The starting design was a nanobody (VHH) of 119 residues, and it had no reliably predicted position on its target, the bacterial heme biosynthesis protein HemY. All structures and binding effects described here came from computation rather than measurement.

Target sequence: MIKLTENAVKEIKRVIVENNLPEDTGIRIGIKGGGCAGFTYVFDFDNKPGEFDEIFESGGVRVFADRKSLLYIDGTEVDFNTTLMDRGFKFNNPKAEAACGCGTSFSPKQPSFG

Starting nanobody: QVQLVESGGGLVQPGGSLRLSCAASGFTLYNYNNYWVRQAPGKGPEWLSHMPAYGDGEKYTDSVKGRFTISRDNAKNTLYLQMNSLKPDDTAVYYCVAKDYVMFNNEYWGQGTQVTVSS

The two are predicted to dock like this:
Amino acid sequence: MIKLTENAVKEIKRVIVENNLPEDTGIRIGIKGGGCAGFTYVFDFDNKPGEFDEIFESGGVRVFADRKSLLYIDGTEVDFNTTLMDRGFKFNNPKAEAACGCGTSFSPKQPSFG
Amino acid sequence: QVQLVESGGGLVQPGGSLRLSCAASGFTLYNYNNYWVRQAPGKGPEWLSHMPAYGDGEKYTDSVKGRFTISRDNAKNTLYLQMNSLKPDDTAVYYCVAKDYVMFNNEYWGQGTQVTVSS
């Protein structure tokens, strides 16, 4: 239920190969609580699924997400931005957009469009 | 507790060298985009160098290219800036910055270390 874009898949595979991570390495996606209405995403390289993880594949990459996190992040698309000042993974989560209506950006990314 | 602590600044003669250190705690530098930024008196911040999260080649602004070298020691969780052929124009407060590799939710800054290049 979590989709990785072609750019995200390319970057994940690059990191796995260039850092000599185990071949069964995938990504762990989840959330932790933060702020009044916001969640902070957890994104880690991992090859050890937990007891309560859902495991699926997108673009040839294994994705681990615990069932509780999936209540909040199901339907999320993960992209990878290659701009110099904002290089990194971006999450497009329909549920988080509704939750973040307070007017505060999740990050200071606007000043960093370099 | 997340923290970045710069050290290694000081007074140096033109043509001299300094190595700045930035020790990180509470998070892993390798998982973040790391930068050195300087601010001279009366000027805006200048982003000098970038060490990408998970490795992918360092970048430098033209004013320091060939003179400064960014590096990262993952075992010590420390970022470095080797500064050679220093000029009076390099006088500034130098900051270590870590930007989140995911969503850019967190941006951490050190306290800064003063570098003064003068005879």

Residues are numbered sequentially along each chain, not by an antibody scheme. Each mutant was made from, and compared with, the best design at that point, called the reference.

## Mutant 1: N105D

N105D replaced an amide with a carboxylate in the binder's CDR3, where N105 had no assignable target partner. The mutation was predicted to be neutral and was not kept. The nanobody still lacked a defined placement, so the comparison said little about this position.

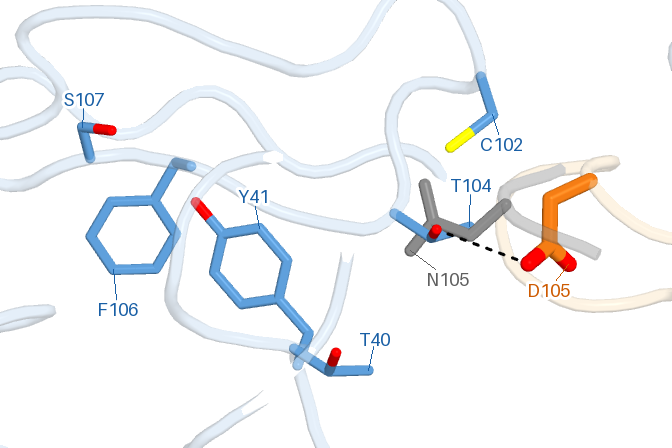
N105D, with the old side chain in gray, the new one in orange, and target residues including T40, Y41 and T104 in blue. The close-ups each come from a single predicted structure, whose polar contacts are dashed; the text counts only contacts that most of the models share.

## Mutant 2: P52Q

In CDR2, P52, likewise without assignable contacts, became glutamine. The modelled interaction got stronger, and P52Q was carried forward. The nanobody now adopted a defined pose, with Q52 lying against R14 of a target helix and hydrogen bonding to it. Glutamine probably helped by offering the arginine a hydrogen-bond acceptor that the proline side chain lacks, though a freer backbone may also have contributed.

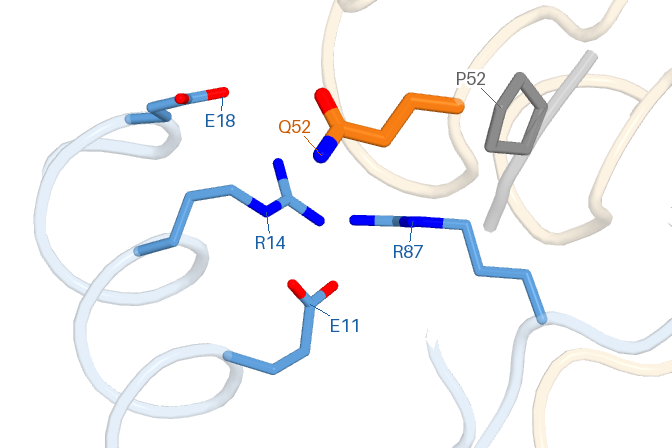
P52Q beside target E11, R14, E18 and R87.

## Mutant 3: Y32Q

Y32Q removed a CDR1 aromatic ring that had no persistent contact with the target. Predicted binding was essentially unchanged, and the reference kept Y32. Q32 found no lasting partner either, although the pose shifted and binder F104 came against target K90. The ring appeared to contribute little to the interface.

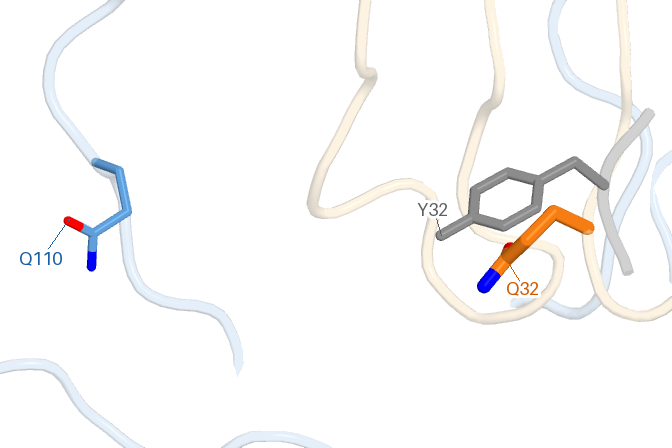
Y32Q shown with target Q110.

## Mutant 4: Y35G and Y54S

Two binder tyrosines were reduced to glycine and serine. In CDR1, Y35 had hydrogen bonded to the backbone of target L84 and rested on M85. In CDR2, Y54 had contacted target V15 while its backbone bonded to R14 and N19. The pair was predicted to weaken binding greatly and was discarded. No dependable pose remained, plausibly because packing was lost against both a loop and a helix, but the two effects could not be separated.

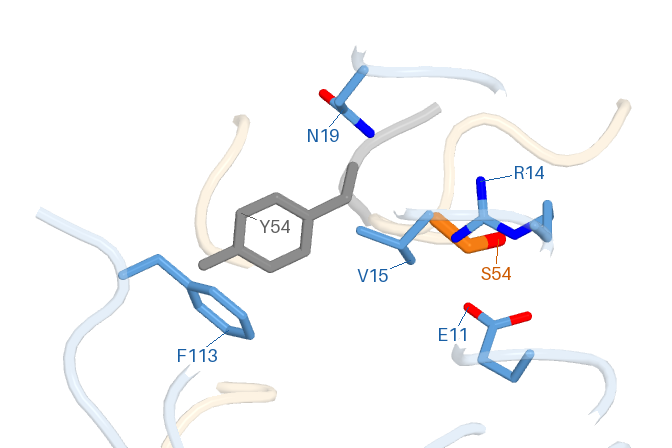
Y54S, overlaid on the reference pose, near target R14, V15 and N19.

## Mutant 5: Y30E and Y32S

Both mutations fell in CDR1, where Y30 had formed a hydrogen bond with target N19 and Y32 had no regular partner. Together they were predicted to be strongly deleterious, and neither was retained. The nanobody could no longer be placed with confidence. Since position 32 had already tolerated losing its ring, Y30E was the likelier cause, although it was not tested alone.

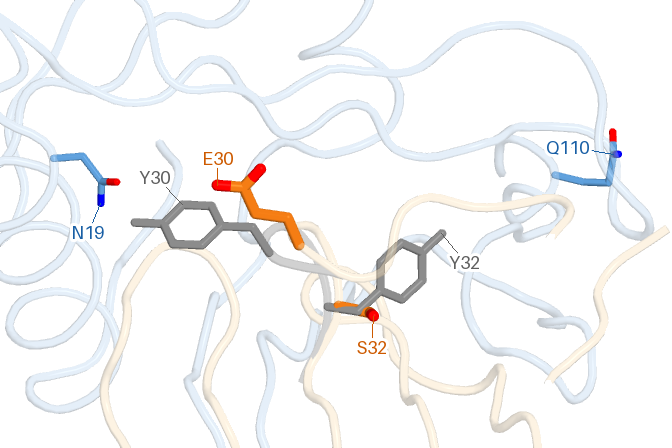
Y30E and Y32S with target N19 and Q110.

## Mutant 6: Y32F and Y54D

Y32F took the hydroxyl from the unengaged CDR1 tyrosine, and Y54D put an acid in place of the CDR2 ring lying on target V15. The modelled interaction became much weaker, so the reference stood. With the pose uncertain, no new contacts could be read. A short, charged side chain is a poor partner for valine, which suggested that Y54D did most of the harm despite the nearby target R14.

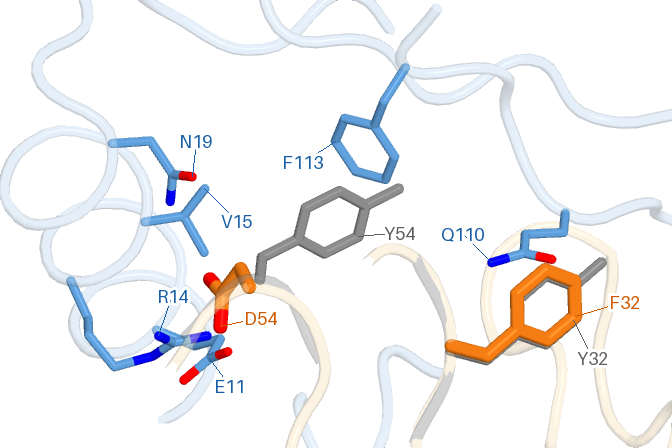
Y54D and Y32F, superimposed on the reference pose, with target R14, V15, N19 and Q110.

## Mutant 7: Y35K and Y54F

Lysine replaced binder Y35, the partner of target L84 and M85, while phenylalanine replaced Y54 beside target V15. This combination was predicted to weaken binding and was dropped. It too left no trustworthy pose. Phenylalanine preserved the ring at position 54, so suspicion fell mainly on the flexible, charged lysine as a substitute for an aromatic ring against methionine.

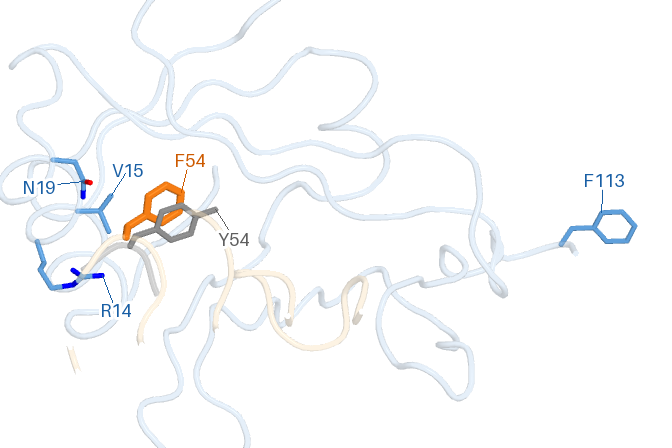
Y54F among target R14, V15, N19 and F113.

## Mutant 8: Y101D

Aspartate was introduced at Y101 in CDR3. The tyrosine had hydrogen bonded to target E11, packed against E11, F80 and F89, and paired its backbone with that of F89. A large loss of binding was predicted, and Y101 stayed. The mutant had no settled placement, probably because a carboxylate would be costly to bury among phenylalanines and would be repelled by target E11.

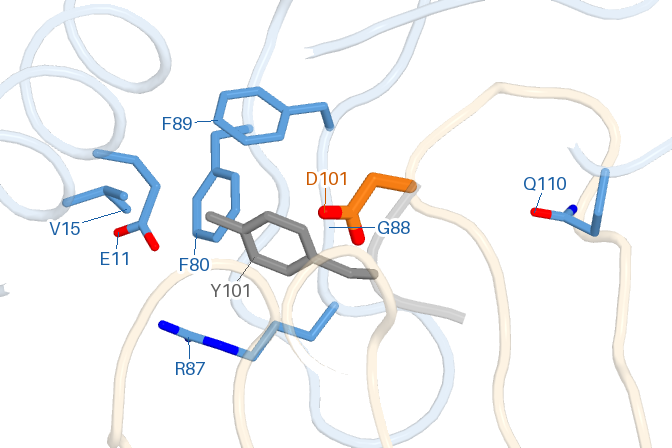
Y101D with target residues including E11, F80 and F89.

## Mutant 9: M103I

M103I exchanged a flexible CDR3 side chain for a branched one. M103 had leaned on target K90 and shared a main-chain hydrogen bond with F89. The mutation was predicted to be beneficial and joined P52Q in the reference.

I103 kept the main-chain bond and contacted target N81, D86, R87, G88 and F89. The pose shifted as well: binder N33 gained a hydrogen bond to target R87, binder H50 gained one to the backbone of target L84, and Q52 settled against R87. Isoleucine favors extended backbones and may have seated CDR3 better along the target strand, drawing the other CDRs toward the adjoining loop.

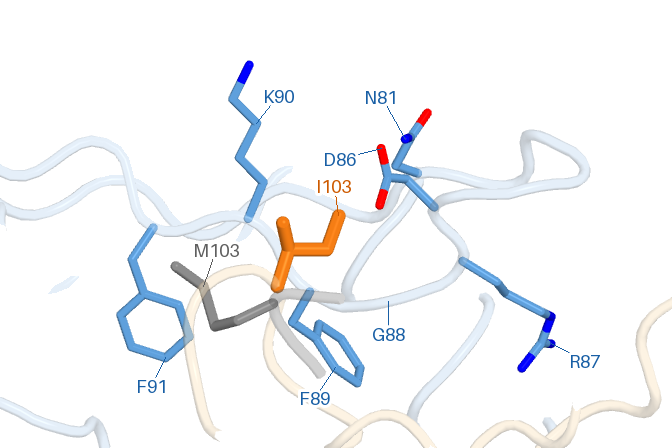
M103I against target N81 and the stretch from D86 to F91.

## Mutant 10: Y54F

Y54F was now made alone, at a binder residue that touched target V15 and F45 and bonded through its backbone to R14 and N19. The modelled interaction was about as strong as before, and tyrosine was retained. F54 preserved the backbone bonds and the V15 contact, though not the one with F45. The hydroxyl thus seemed dispensable, which further implicated Y35K in mutant 7.

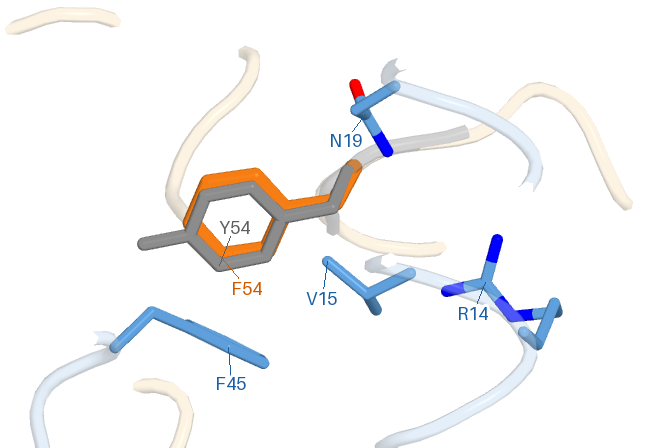
Y54F next to target R14, V15, N19 and F45.

## Mutant 11: K59I

Isoleucine replaced K59 of CDR2, which had lain along target L84 and hydrogen bonded to the backbone of T82. The change was predicted to be deleterious and was not adopted. I59 still touched L84 but could not supply the hydrogen bond. Binder H50 also lost its contacts with L84, and binder N33 its bond to target R87, while I103 gained contact with target K90. The lysine apparently helped hold this target loop against its other partners.

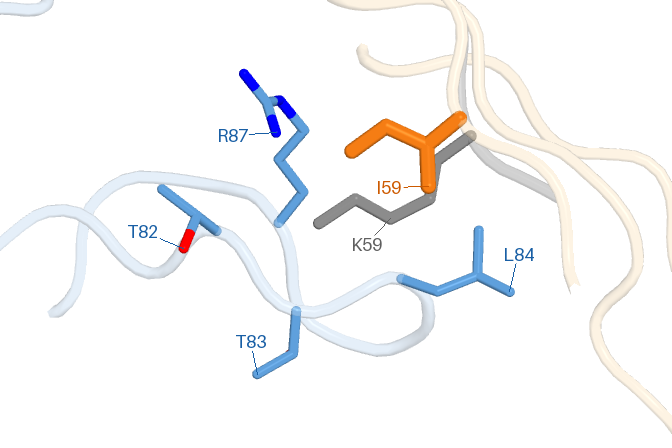
K59I beside target T82, T83, L84 and R87.

## Mutant 12: Y30P and Y101K

Proline replaced binder Y30, which had packed against and bonded to target N19. Lysine replaced binder Y101, then in contact with target E11, F43, F45 and F89. Predicted binding fell sharply, leaving the reference unchanged. No credible pose emerged. Lysine might have complemented E11, but its charge probably suited the aromatic patch poorly. Proline could also have distorted CDR1, so neither mutation could be singled out.

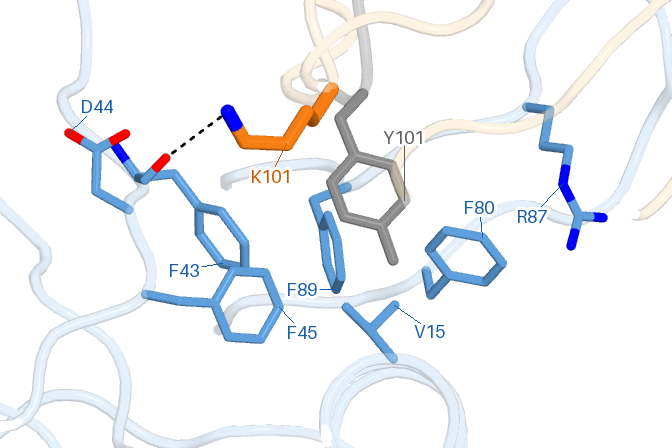
Y101K with target residues including F43, F45 and F89.

## Mutant 13: N105E

Glutamate was placed at N105 in CDR3, which in this reference sat against target T40 and Y41 and hydrogen bonded to the Y41 backbone. The modelled interaction got weaker, and asparagine was kept. E105 only grazed target T40, Y41 and T104. Longer, charged and without a side-chain hydrogen-bond donor, glutamate probably fitted this strand less well. The neutral result for N105D had come before any pose was established and was not directly comparable.

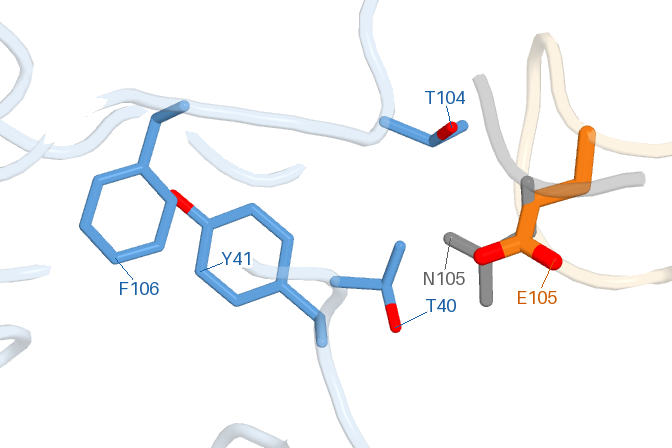
N105E near target T40, Y41, T104 and F106.

## Mutant 14: K59W and V102E

K59W altered the CDR2 contact with target T82 and L84, and V102E altered a CDR3 valine nestled among target Y41, F43 and F91. The two were predicted to weaken binding severely and were set aside. The binding geometry became uncertain. Burying glutamate among aromatic rings was a likely cause, but tryptophan also removed a lysine whose replacement had already been unfavorable.

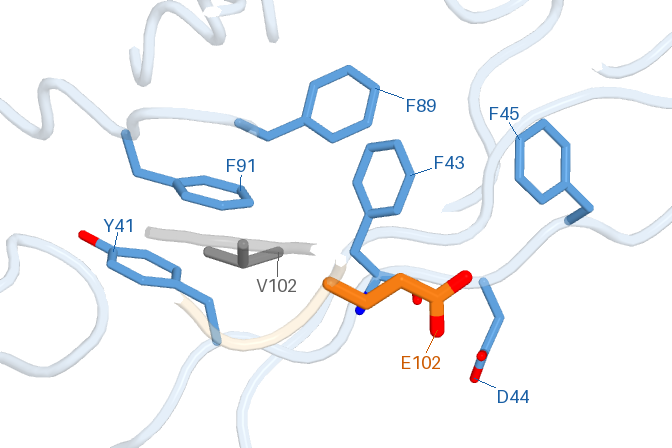
V102E with target residues including Y41, F43 and F91.

## Mutant 15: F104G

F104G deleted a CDR3 side chain that had rested on target F106. This was predicted to strengthen binding, and the mutant became the reference, carrying P52Q and M103I as well. G104 made only marginal contact with target T104, so new contacts did not explain the gain. The bulky ring may have been awkward to accommodate at this point in the loop.

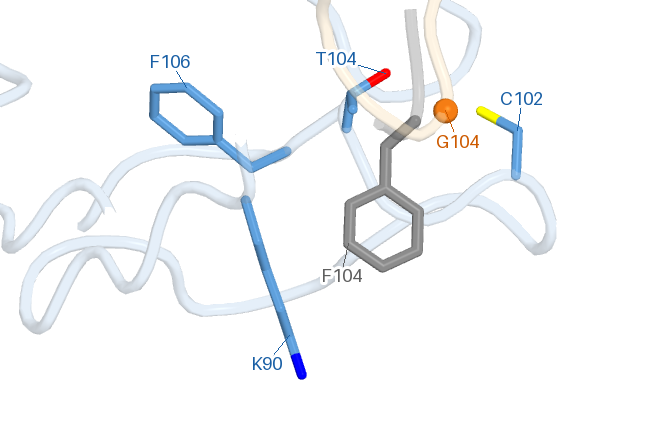
F104G shown with target K90, C102, T104 and F106.

## Mutant 16: N33D and Y54W

Aspartate replaced N33 of CDR1, which had packed against target R87 and hydrogen bonded to both its side chain and its backbone. Tryptophan replaced binder Y54 on target V15. The pair was predicted to be highly deleterious and was not carried forward.

D33 formed a salt bridge with R87 but lost the backbone bond, while W54 kept the contacts of Y54 and reached target F45. Binder Y35 left target M85 and moved its hydrogen bond from the R87 backbone to that of L84, which binder H50 released. Q52 and I103 gained some packing. Disturbed hydrogen bonding along the target loop may have outweighed these additions, although the bulk of tryptophan could equally have been responsible.

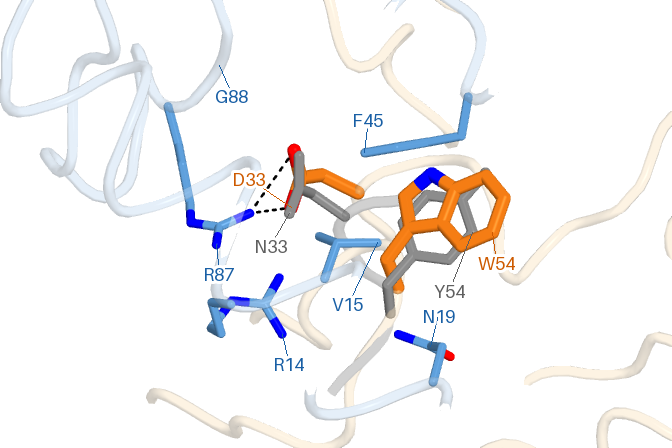
Y54W and N33D with target residues including V15, F45 and R87.

## Mutant 17: A53L

A53L enlarged a CDR2 residue whose backbone had hydrogen bonded to target R14. The modelled interaction was far weaker, and alanine remained. Without a reliable pose, the cause could not be seen directly. Leucine may have been too large to let the loop present its backbone to R14.

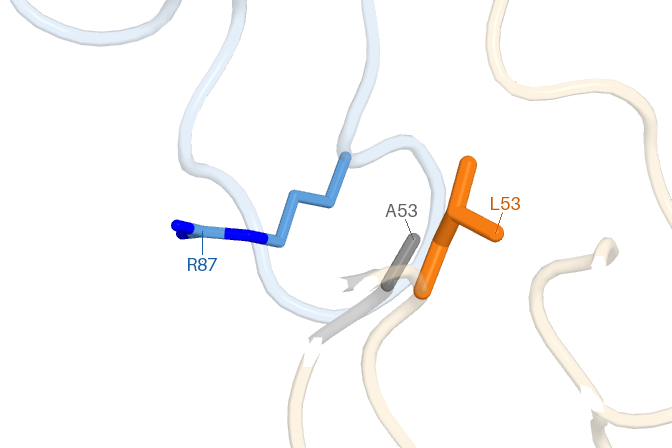
A53L shown with target R87.

## Mutant 18: I103L

Leucine replaced its isomer at binder I103, which had contacted target N81 and the run from D86 to F89. The exchange was predicted to be neutral, so isoleucine stayed. L103 reproduced those contacts, including the main-chain bond to F89, and binder Q52 gained packing against target R14. The earlier advantage over methionine therefore seemed to reflect a compact, branched hydrophobic group more than the backbone preference of isoleucine.

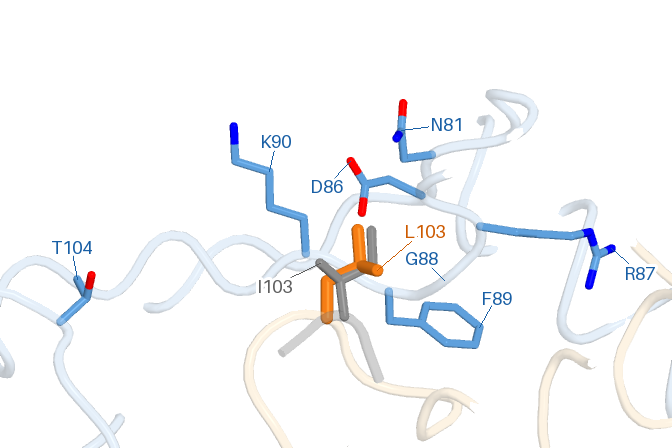
I103L against target N81, D86 to K90, and T104.

## Mutant 19: Y101I and G104E

Both mutations lay in CDR3. Y101 had hydrogen bonded to target E11 and packed against E11, F43, F45 and F89, whereas G104 had only brushed target T104. Together they were predicted to strengthen binding, and both were kept.

I101 gave up E11 and F45 but retained F43, F89 and the main-chain bond to F89. E104 lay against target Y41, K90 and F91, forming a salt bridge with K90 and a hydrogen bond to the F91 backbone. Binder I103 also gained contact with K90. Isoleucine plausibly preserved the nonpolar packing while glutamate added complementary polar contacts, but their separate contributions were not established.

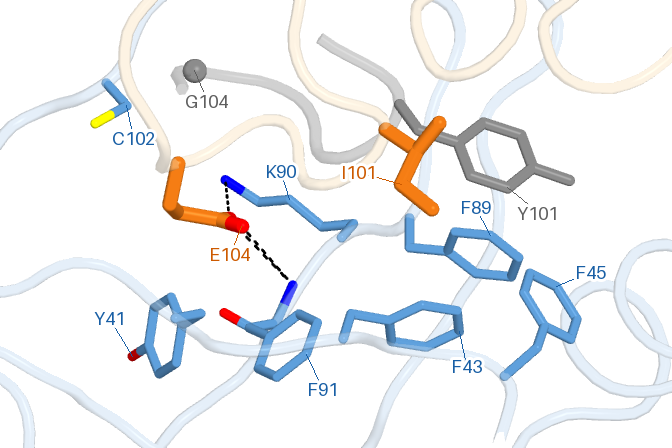
Y101I and G104E with target residues including Y41, F43, F89, K90 and F91.

## The resulting design and the target's preferences

Mutant 19 was the best design overall, with a confidently modelled interface and far stronger predicted binding than the start. It differed from the start by P52Q, Y101I, M103I and F104E, the last reached by way of glycine.

Final nanobody: QVQLVESGGGLVQPGGSLRLSCAASGFTLYNYNNYWVRQAPGKGPEWLSHMQAYGDGEKYTDSVKGRFTISRDNAKNTLYLQMNSLKPDDTAVYYCVAKDIVIENNEYWGQGTQVTVSS

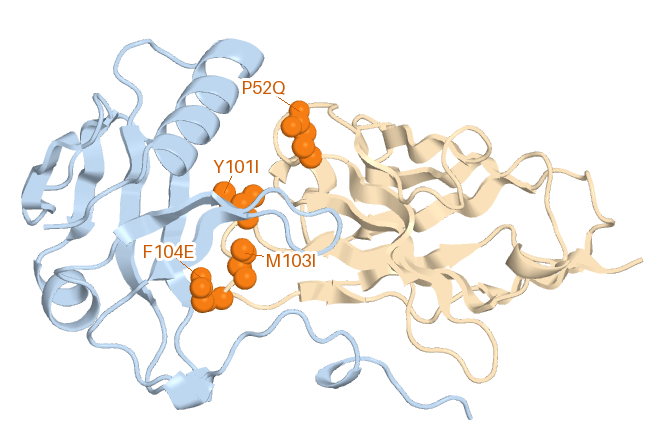
The whole final complex, with the target in pale blue, the binder in pale orange, and side chains that differ from the start as orange spheres.

The predictions favored a binder that engaged three regions of HemY. On the target strands, CDR3 paired its backbone with F89 and covered the aromatic patch of Y41, F43, F89 and F91. Hydrophobic residues were preferred at binder positions 101 and 102, isoleucine or leucine at 103, and asparagine over glutamate at 105. At 104, glycine was preferred to phenylalanine, and glutamate facing target K90 was favored in combination with I101.

Along the target loop from T82 to R87, the favored design made hydrogen bonds through binder N33, Y35, H50 and K59, of which only K59 was mutated alone. Binder W47 covered target M85, and binder K99 formed a salt bridge with target D86, though neither was varied. At the helix bearing target R14, V15 and N19, the predictions favored glutamine at binder position 52, a small residue at 53 and tyrosine or phenylalanine at 54, with Y30 retained against N19.

The predictions argued against placing charge on the aromatic patch, adding bulk at position 53, and giving up hydrogen bonds to the target's backbone. A new salt bridge appeared in both a favored and a strongly disfavored mutant, so it was not by itself a sign of stronger predicted binding.